Tuning a minibinder against a HicB family antitoxin

The target is the antitoxin component of a HicB family toxin-antitoxin system from Selenomonas.

Target sequence: MAHLPDHYTYPAILQKIGDHYGVYFPDLPGCIATGAAADEAFAAAKEGLALHLWGMEQDGDTIPKPSAVDTLQMKQGDVLCLLDANMFSMRAEMNHRPVKKTLTIPWYLNELAEKHRLNFSQILQSALRDRLSV

Starting binder sequence: QKKLSKENGKYIKNALRGFKSFKPYANKYVGGNDDDEAILSFLEILVKAFGLSPRDTRLVLIVMKRMFRKKR

The predicted pose of the binder on its target:
């Protein structure tokens, strides 16, 4: 099993864009958020950061090291904040999403199950929980 | 500075991933359910943050519109 970090911390840069704010992560191209106020933009960025990193983990992408804050080139008016991602919570949330499985079963069992209008998904889930002691 | 043409698949993947988390907040802001406006808002921030050329900006726009064009 891969032992990925449970927490990441990355610098985020807030920029004013017209009458709202944009936030980006210099180390994570494409991880961007917006908001009417600075706190809303940073909150959106924090949520987006965890999801973006989860996607990188799933794709097997190399997770870049965060830049040291004193190495960042910032424009006048930019605001820097260090934002953390809780990957334990994000991975748990994503692990509960439903997944489709295609199965074959003997014709006889299928006919009986359909006649009795059984819920195949719930029966399968219950059997798996029992087998896995969860 | 920019490696979009050499690493188009990875860079596009990152932009598409980022847009998924961006879109709900952009739709709240830029007029509800118009994905084209959300894409343009995303690109505005991306360009300002990373200094994309006009050519690279157009390429990213084309790919994003193709990926999200069926939003009836």
């Amino acid at each position: 099993m891969a032992h990925l970090p449970d927490h990441y911390t990355y610098p985020a840069i807030l920029q004013k864009i017209g009458d709202h704010y944009g936030v980006y992560f210099p180390d994570l191209p494409g991880c961007i958020a917006t908001g009417a106020a600075a706190d809303e933009a940073f909150a959106a960025a924090k949520e987006g950061l965890a999801l973006h990193l989860w996607g990188m983990e799933q794709d097997g992408d190399t997770i870049p090291k965060p830049s040291a804050v004193d190495t960042l080139q910032m424009k006048q008016g930019d605001v820097l904040c260090l934002l953390d991602a809780n990957m334990f919570s994000m991975r748990a949330e994503m692990n509960h999403r439903p997944v489709k499985k295609t199965l074959t079963i003997p014709w006889y069992l299928n006919e009986l199950a359909e006649k009795h209008r059984l819920n195949f998904s719930q029966i399968l889930q219950s059997a798996l929980r029992d087998r896995l002691s969860v | 500075q920019k490696k979009l043409s050499k690493e188009n698949g990875k860079y596009i993947k990152n932009a598409l991933r980022g847009f998924k988390s961006f879109k709900p907040y952009a739709n709240k802001y830029v007029g509800g359910n118009d994905d084209d406006e959300a894409i343009l808002s995303f690109l505005e921030i991306l360009v300002k943050a990373f200094g994309l050329s006009p050519r690279d900006t157009r390429l990213v726009l084309i790919v994003m519109k193709r990926m999200f064009r069926k939003k009836r």

Every structure and binding outcome here is a computed prediction, and nothing has been measured.

1. With R17N/Y25K/S41Y, the binder's predicted hold on the target loosens sharply. The mutant has no reliable docked structure, so we can only look at what it gives up. Binder R17 lies along target H52, G55 and M56 and forms salt bridges with D59 and D61, a job for which asparagine lacks both length and charge. Binder Y25 hydrogen-bonds to target E47, while S41 only grazes target H20. Losing the arginine is my main suspect, but the swaps can't be separated. The starting design stays as the template, meaning the best design so far.

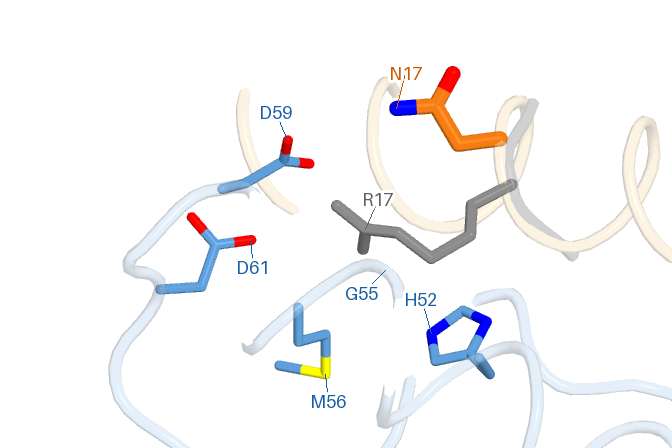
R17N, laid onto the template's pose, by target H52, G55, M56, D59 and D61, with the old side chain gray, the new one orange and target residues blue. Throughout, dashed lines are the polar contacts of just the one model drawn; the text goes by what most predictions agree on, which may be fewer bonds.

2. The Y25H/S41E/F50Y mutant is predicted to enhance affinity, and it becomes the template. In the binder's second helix, Y50 keeps the phenylalanine's contacts with target Y24 and P29, extends to F25 and I32, and hydrogen-bonds to the backbone of target F25 and L28. Tyrosine plausibly suits a greasy site lined with exposed backbone. Binder E41 adds hydrogen bonds to target H20 and T34, and H25 preserves the old contacts with target A44 and E47. Any of these could contribute.

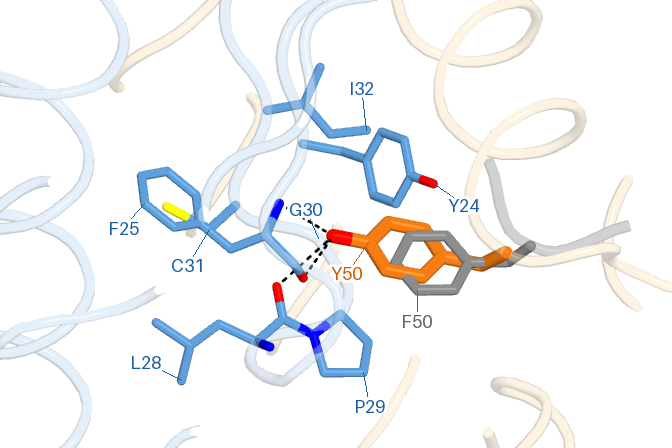
F50Y among target Y24, F25, L28, P29, G30, C31 and I32.

3. The way I see it, E44P/A49N/Y50Q is a loss for predicted binding, so the template stays. Binder Q50 retains only target P29, giving up the ring's broad contact and its backbone hydrogen bonds. Binder P44 drops the contact with target I17, and proline tends to disrupt a helix. Binder N49 does gain a hydrogen bond to target Q15, as does S21 to target H52, but these apparently don't make up the difference.

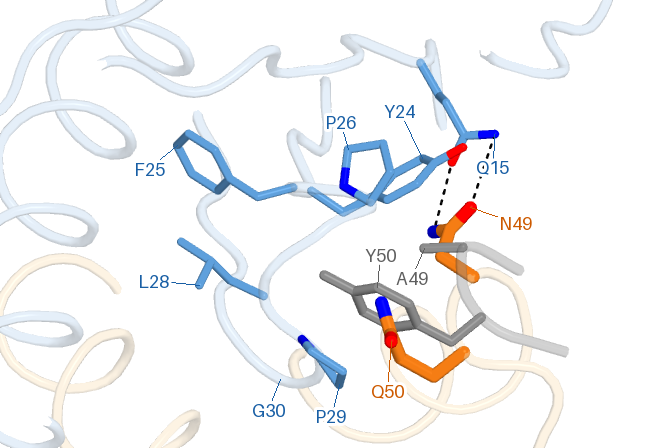
Y50Q and A49N near target Q15, Y24, F25, L28 and P29.

4. With Y29H/L46Y/A49F, the modelled hold tightens, and this is the new template. Where the alanine reached only target Y24, binder F49 spreads across Q15, I17, G22 and Y24 on the target's strands. Glycine has no side chain, so target G22 probably leaves room for a ring. Binder Y46 trades target I32 for G30, and S21 picks up target L51 and H52. Meanwhile, binder H29 loses the tyrosine's contacts with target H20 and T34, and the hydrogen bonds from binder H25 to target E47 and from binder E41 to target H20 disappear. My guess is that the added nonpolar surface outweighs those losses.

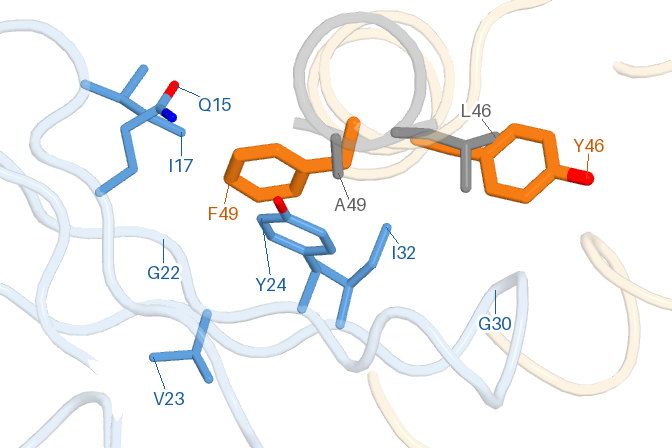
A49F and L46Y with target Q15, I17, G22, Y24, G30 and I32.

5. In complex with the target, N14L/F22L/F42Q is strongly affinity-reducing by prediction, and no dependable binding mode emerges. In the template, binder F22 and F42 both rest on target I32, one from each of the first two helices, while binder N14 touches target P29. Shrinking one ring to leucine and replacing the other with polar glutamine probably leaves that isoleucine poorly covered. The template stands.

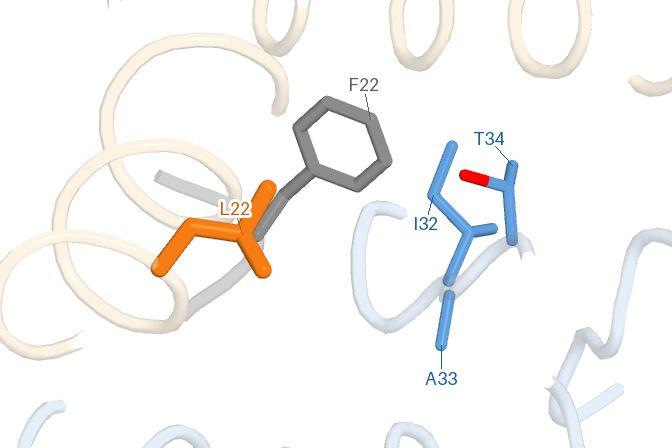
F22L beside target I32, A33 and T34.

6. As I read it, N14S/K48R/S53E is a non-event for predicted binding, and it isn't carried forward. The contacts agree. Binder S14 touches target P29 as the asparagine did, and binder R48 copies the lysine, hydrogen-bonding to target Q15 and leaning on I17. Position 53, in a binder loop, has no lasting contact as either serine or glutamate.

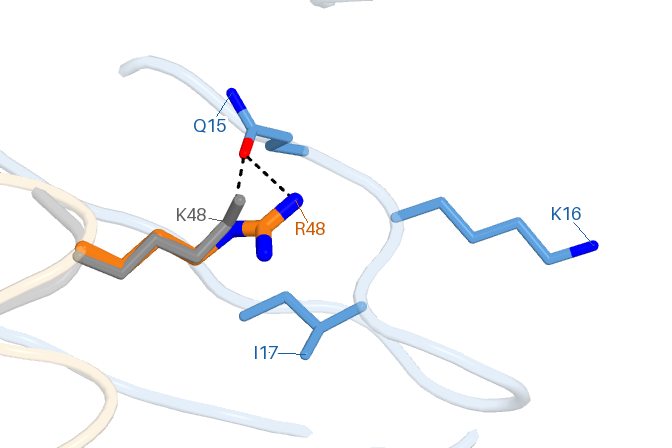
K48R next to target Q15, K16 and I17.

7. With R17K/S21T/F49M, the computed hold loosens a great deal, and the template stays. These swaps look conservative, but each costs something. Binder K17 keeps target H52 and the D61 salt bridge but loses G55, M56 and D59, which suggests that charge alone can't replace arginine's reach and broad tip. Binder T21 keeps target L51 but loses G48 and the hydrogen bond to H52. Binder M49 lies on target G22, V23 and Y24, leaving Q15 and I17. Neighboring Y50 also loses its hydrogen bond to the target L28 backbone.

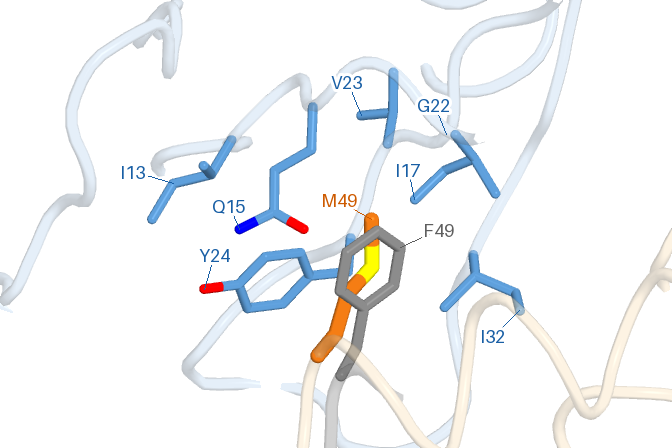
F49M over target Q15, I17, G22, V23 and Y24.

8. The S21Q/F22L/Y50R mutant comes out as heavily affinity-reducing in the prediction, with no trustworthy complex, and is dropped. Binder Y50 normally nestles against target Y24, F25, L28, P29, G30 and I32, and arginine would put a charge into that largely nonpolar site. Glutamine may be too long where binder S21 meets target G48, L51 and H52. F22L again removes a ring from target I32, though with these companions its share is unknown.

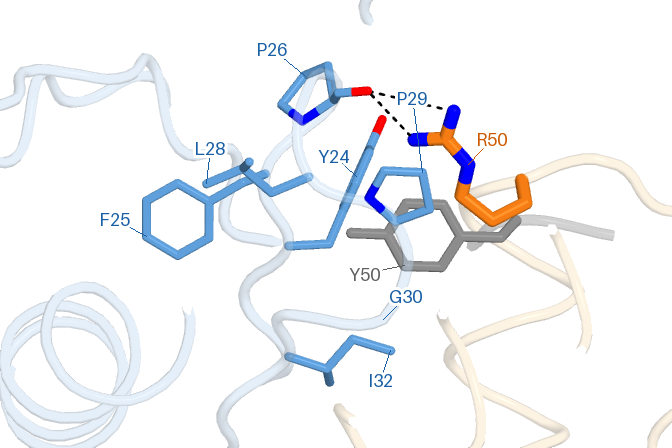
Y50R among target Y24, F25, L28, P29, G30 and I32.

9. To my eye, F42Y/I45L/K48R is a gain for predicted binding, and it takes over as the template. Binder Y42 stays on target I32 and adds contact with G30, including a hydrogen bond to its backbone. Binder L45 keeps target I32 but lets go of I17, while R48 repeats the lysine's contacts, as in mutant 6. Elsewhere, binder F49 reaches target I32, H25 regains its bond to target E47, and S21 loses target H52. The new hydroxyl is an appealing explanation, but no mutant tests it alone.

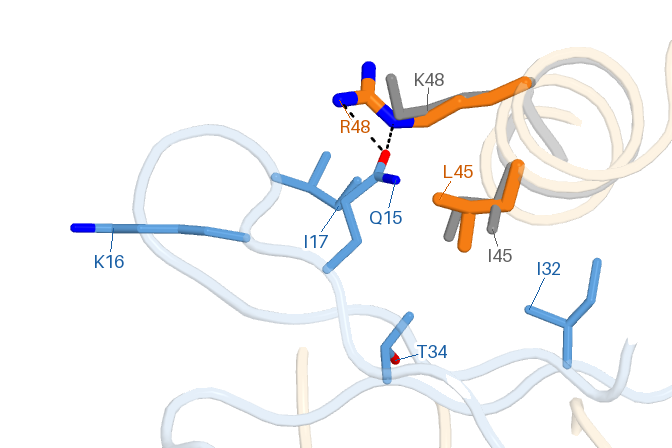
I45L and K48R near target Q15, K16, I17, I32 and T34.

10. With N14S/A15L/A26L, the predicted hold becomes much looser, so the template is kept. The contacts don't explain this one. Binder S14 forms a hydrogen bond to the target P29 backbone, and positions 15 and 26 make no sustained target contact before or after. The larger leucines might disturb how the binder's own helices fit together, but that is speculation.

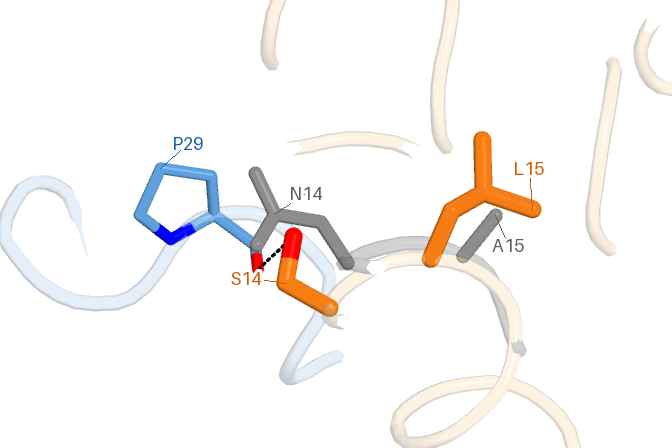
N14S and A15L near target P29.

11. The N14S/A15L/S21I mutant is computed to reduce affinity by a wide margin, and is set aside. Binder I21 keeps target G48 and L51 and adds H52, and K13 gains target D59. On the other side, binder S14 only brushes target P29, Y50 loses target G30, and L15 still sits clear of the target. That seems too little for such a drop. N14S was tolerated in mutant 6, on an earlier template, so I lean toward A15L as the cause shared with mutant 10.

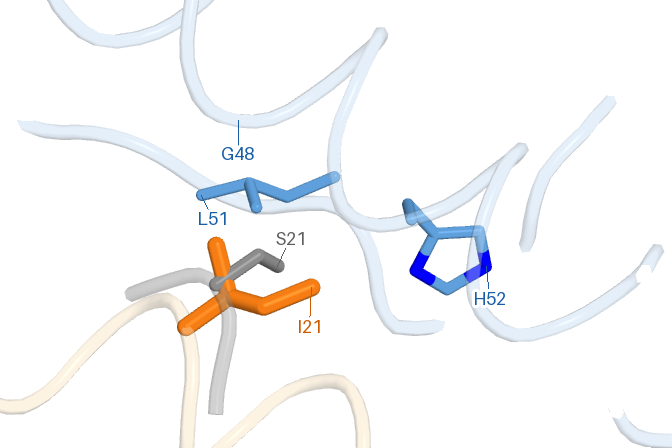
S21I facing target G48, L51 and H52.

12. I'd call A15L/S21I/P24N a loss for predicted binding, leaving the template in place. This time binder I21 gains target H52 but loses G48, and neither L15 nor N24 engages the target. Binder N14 comes off target P29, H25 loses its hydrogen bond to target E47, and Y50 loses target G30. Such scattered losses could mean that extra bulk in the first helix shifts how the binder sits.

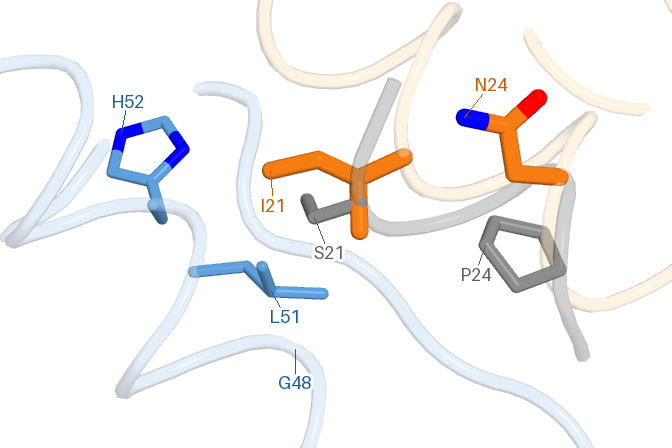
S21I and P24N with target G48, L51 and H52.

13. With A15L/Y46L/M64I, the hold is expected to loosen, and the template remains. Binder L15 now touches target P29, as does Y11, while N14 loses that contact. Restoring leucine at binder position 46 moves its contact from target G30 back to I32. Position 64, in the third helix, stays out of the interface. Every mutant carrying A15L fares worse whether or not the leucine reaches the target, so I suspect it, although it never appears alone.

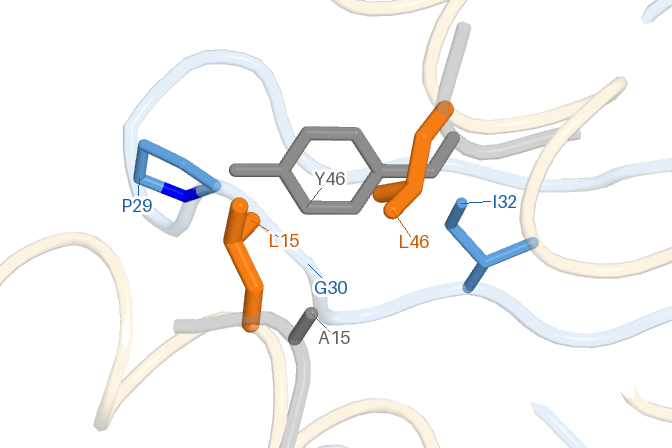
Y46L and A15L near target P29, G30 and I32.

14. For the modelled complex, K28Y/E41L/Y50F is affinity-neutral, and it isn't adopted. Binder F50 covers the same target residues as the tyrosine but cannot hydrogen-bond to the backbone of F25, L28 and C31. Binder Y28 gains a contact with target G35, and L41 gives up only faint contacts with target H20 and T34. Unless the other swaps are masking a loss, the ring at position 50 matters more than its hydroxyl, which tempers how I read mutant 2.

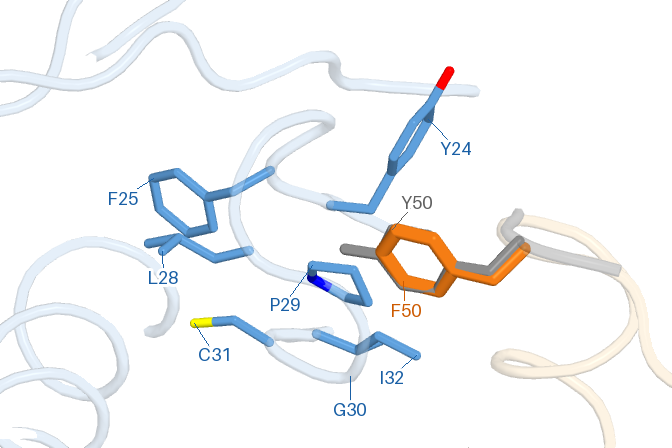
Y50F among target Y24, F25, L28, P29, G30, C31 and I32.

15. The way I see it, G18D/Y42F/F49R is a major loss for predicted binding. No convincing complex forms, and the template holds. Arginine replaces the binder ring spanning target Q15, I17, G22, Y24 and I32, where no acidic side chain offers it a partner. Binder G18 lies just within reach of target G30 and H52, so aspartate may crowd that gap. Y42F removes the hydroxyl that bonds to target G30, but earlier templates docked with phenylalanine there, making it the least likely cause.

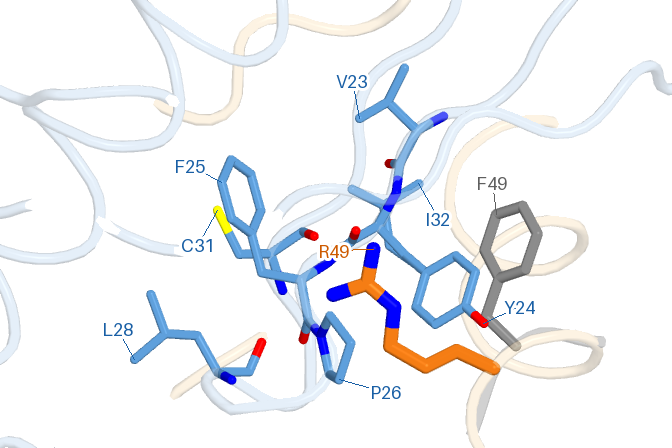
F49R, laid onto the template's pose, near target V23, Y24, F25 and I32.

16. With R17K/F49S/Y50D, the predicted hold loosens drastically, leaving no credible docked structure, and the template is unchanged. Binder F49 and Y50 together cover the target surface around Y24 and I32. Serine is too small to do that, and aspartate would bring a negative charge up against nonpolar side chains and backbone carbonyls. R17K, which shed contacts in mutant 7, probably adds to the damage.

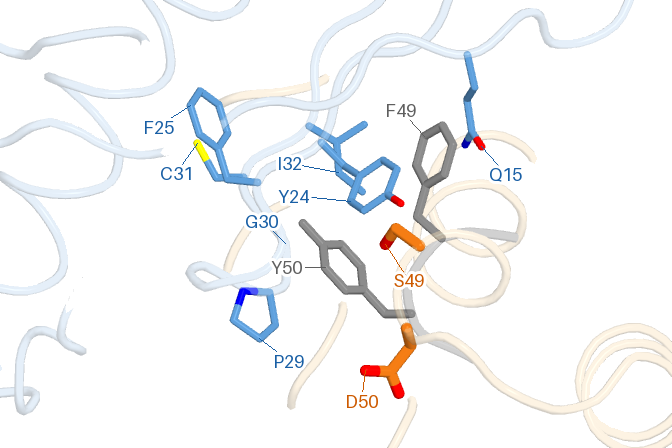
Y50D and F49S near target Q15, Y24, F25, P29 and I32.

17. The R17M/L45E/R48K mutant is severely affinity-reducing in the model, with no well-defined complex, and is discarded. Methionine could in principle lie along target H52, G55 and M56, but it cannot form salt bridges with D59 and D61. L45E puts a charge where the binder's leucine meets target I32. Lysine and arginine made the same contacts at binder position 48, so I suspect the other two swaps.

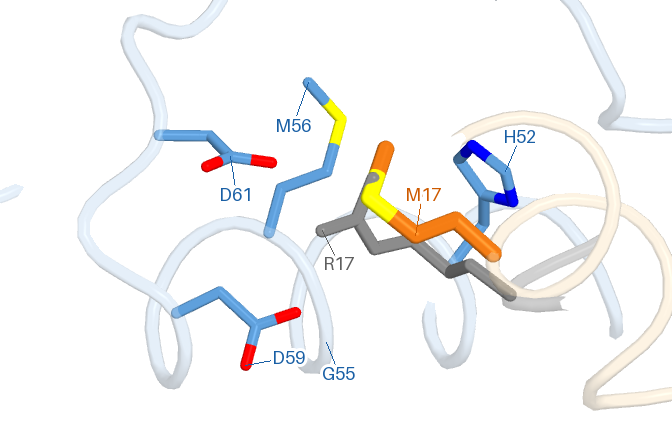
R17M, laid onto the template's pose, by target H52, G55, M56, D59 and D61.

The best design overall is mutant 9, which carries Y25H/Y29H/S41E/F42Y/I45L/L46Y/K48R/A49F/F50Y relative to the start. It is predicted to bind far better than the starting design, with a confidently modelled interface.

Final binder sequence: QKKLSKENGKYIKNALRGFKSFKPHANKHVGGNDDDEAILEYLELYVRFYGLSPRDTRLVLIVMKRMFRKKR

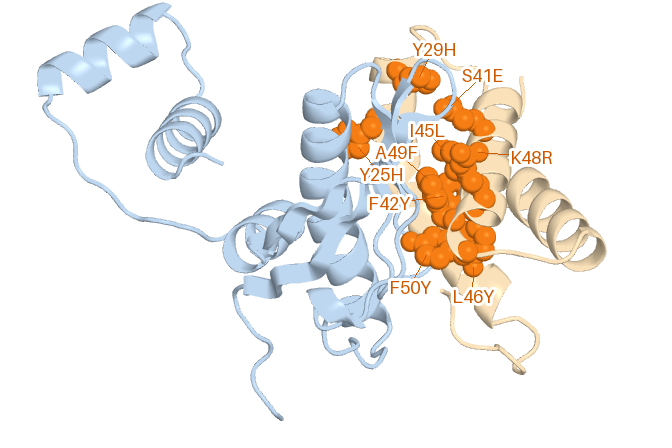
The whole final complex, with the target pale blue, the binder pale orange and side chains that differ from the start as orange spheres.

So what does this target want? Bearing in mind that the swaps all came in groups, the predictions favor aromatic and other nonpolar side chains over the target's strands and the adjoining loop. That means phenylalanine at binder 49, across target I17, G22 and Y24, and tyrosine or phenylalanine at binder 50, against target Y24, F25 and P29. Target I32 is best surrounded by binder F22, a ring at 42 and an aliphatic residue at 45, with binder Y42 and Y46 also reaching target G30.

Along the target's helix, the predictions favor arginine at binder 17, paired with target D59 and D61, and every mutant that replaces it does far worse. Binder K13 adds a salt bridge to target D61, and H25 supplies a hydrogen bond to target E47. Binder 48 can be lysine or arginine for target Q15, and positions 28, 41 and 53 appear forgiving.

The things to avoid, going by these predictions, are charged or small polar residues at binder 42, 45, 49 and 50, proline at 44 in the second helix, and extra bulk at A15, G18 and S21 in the first.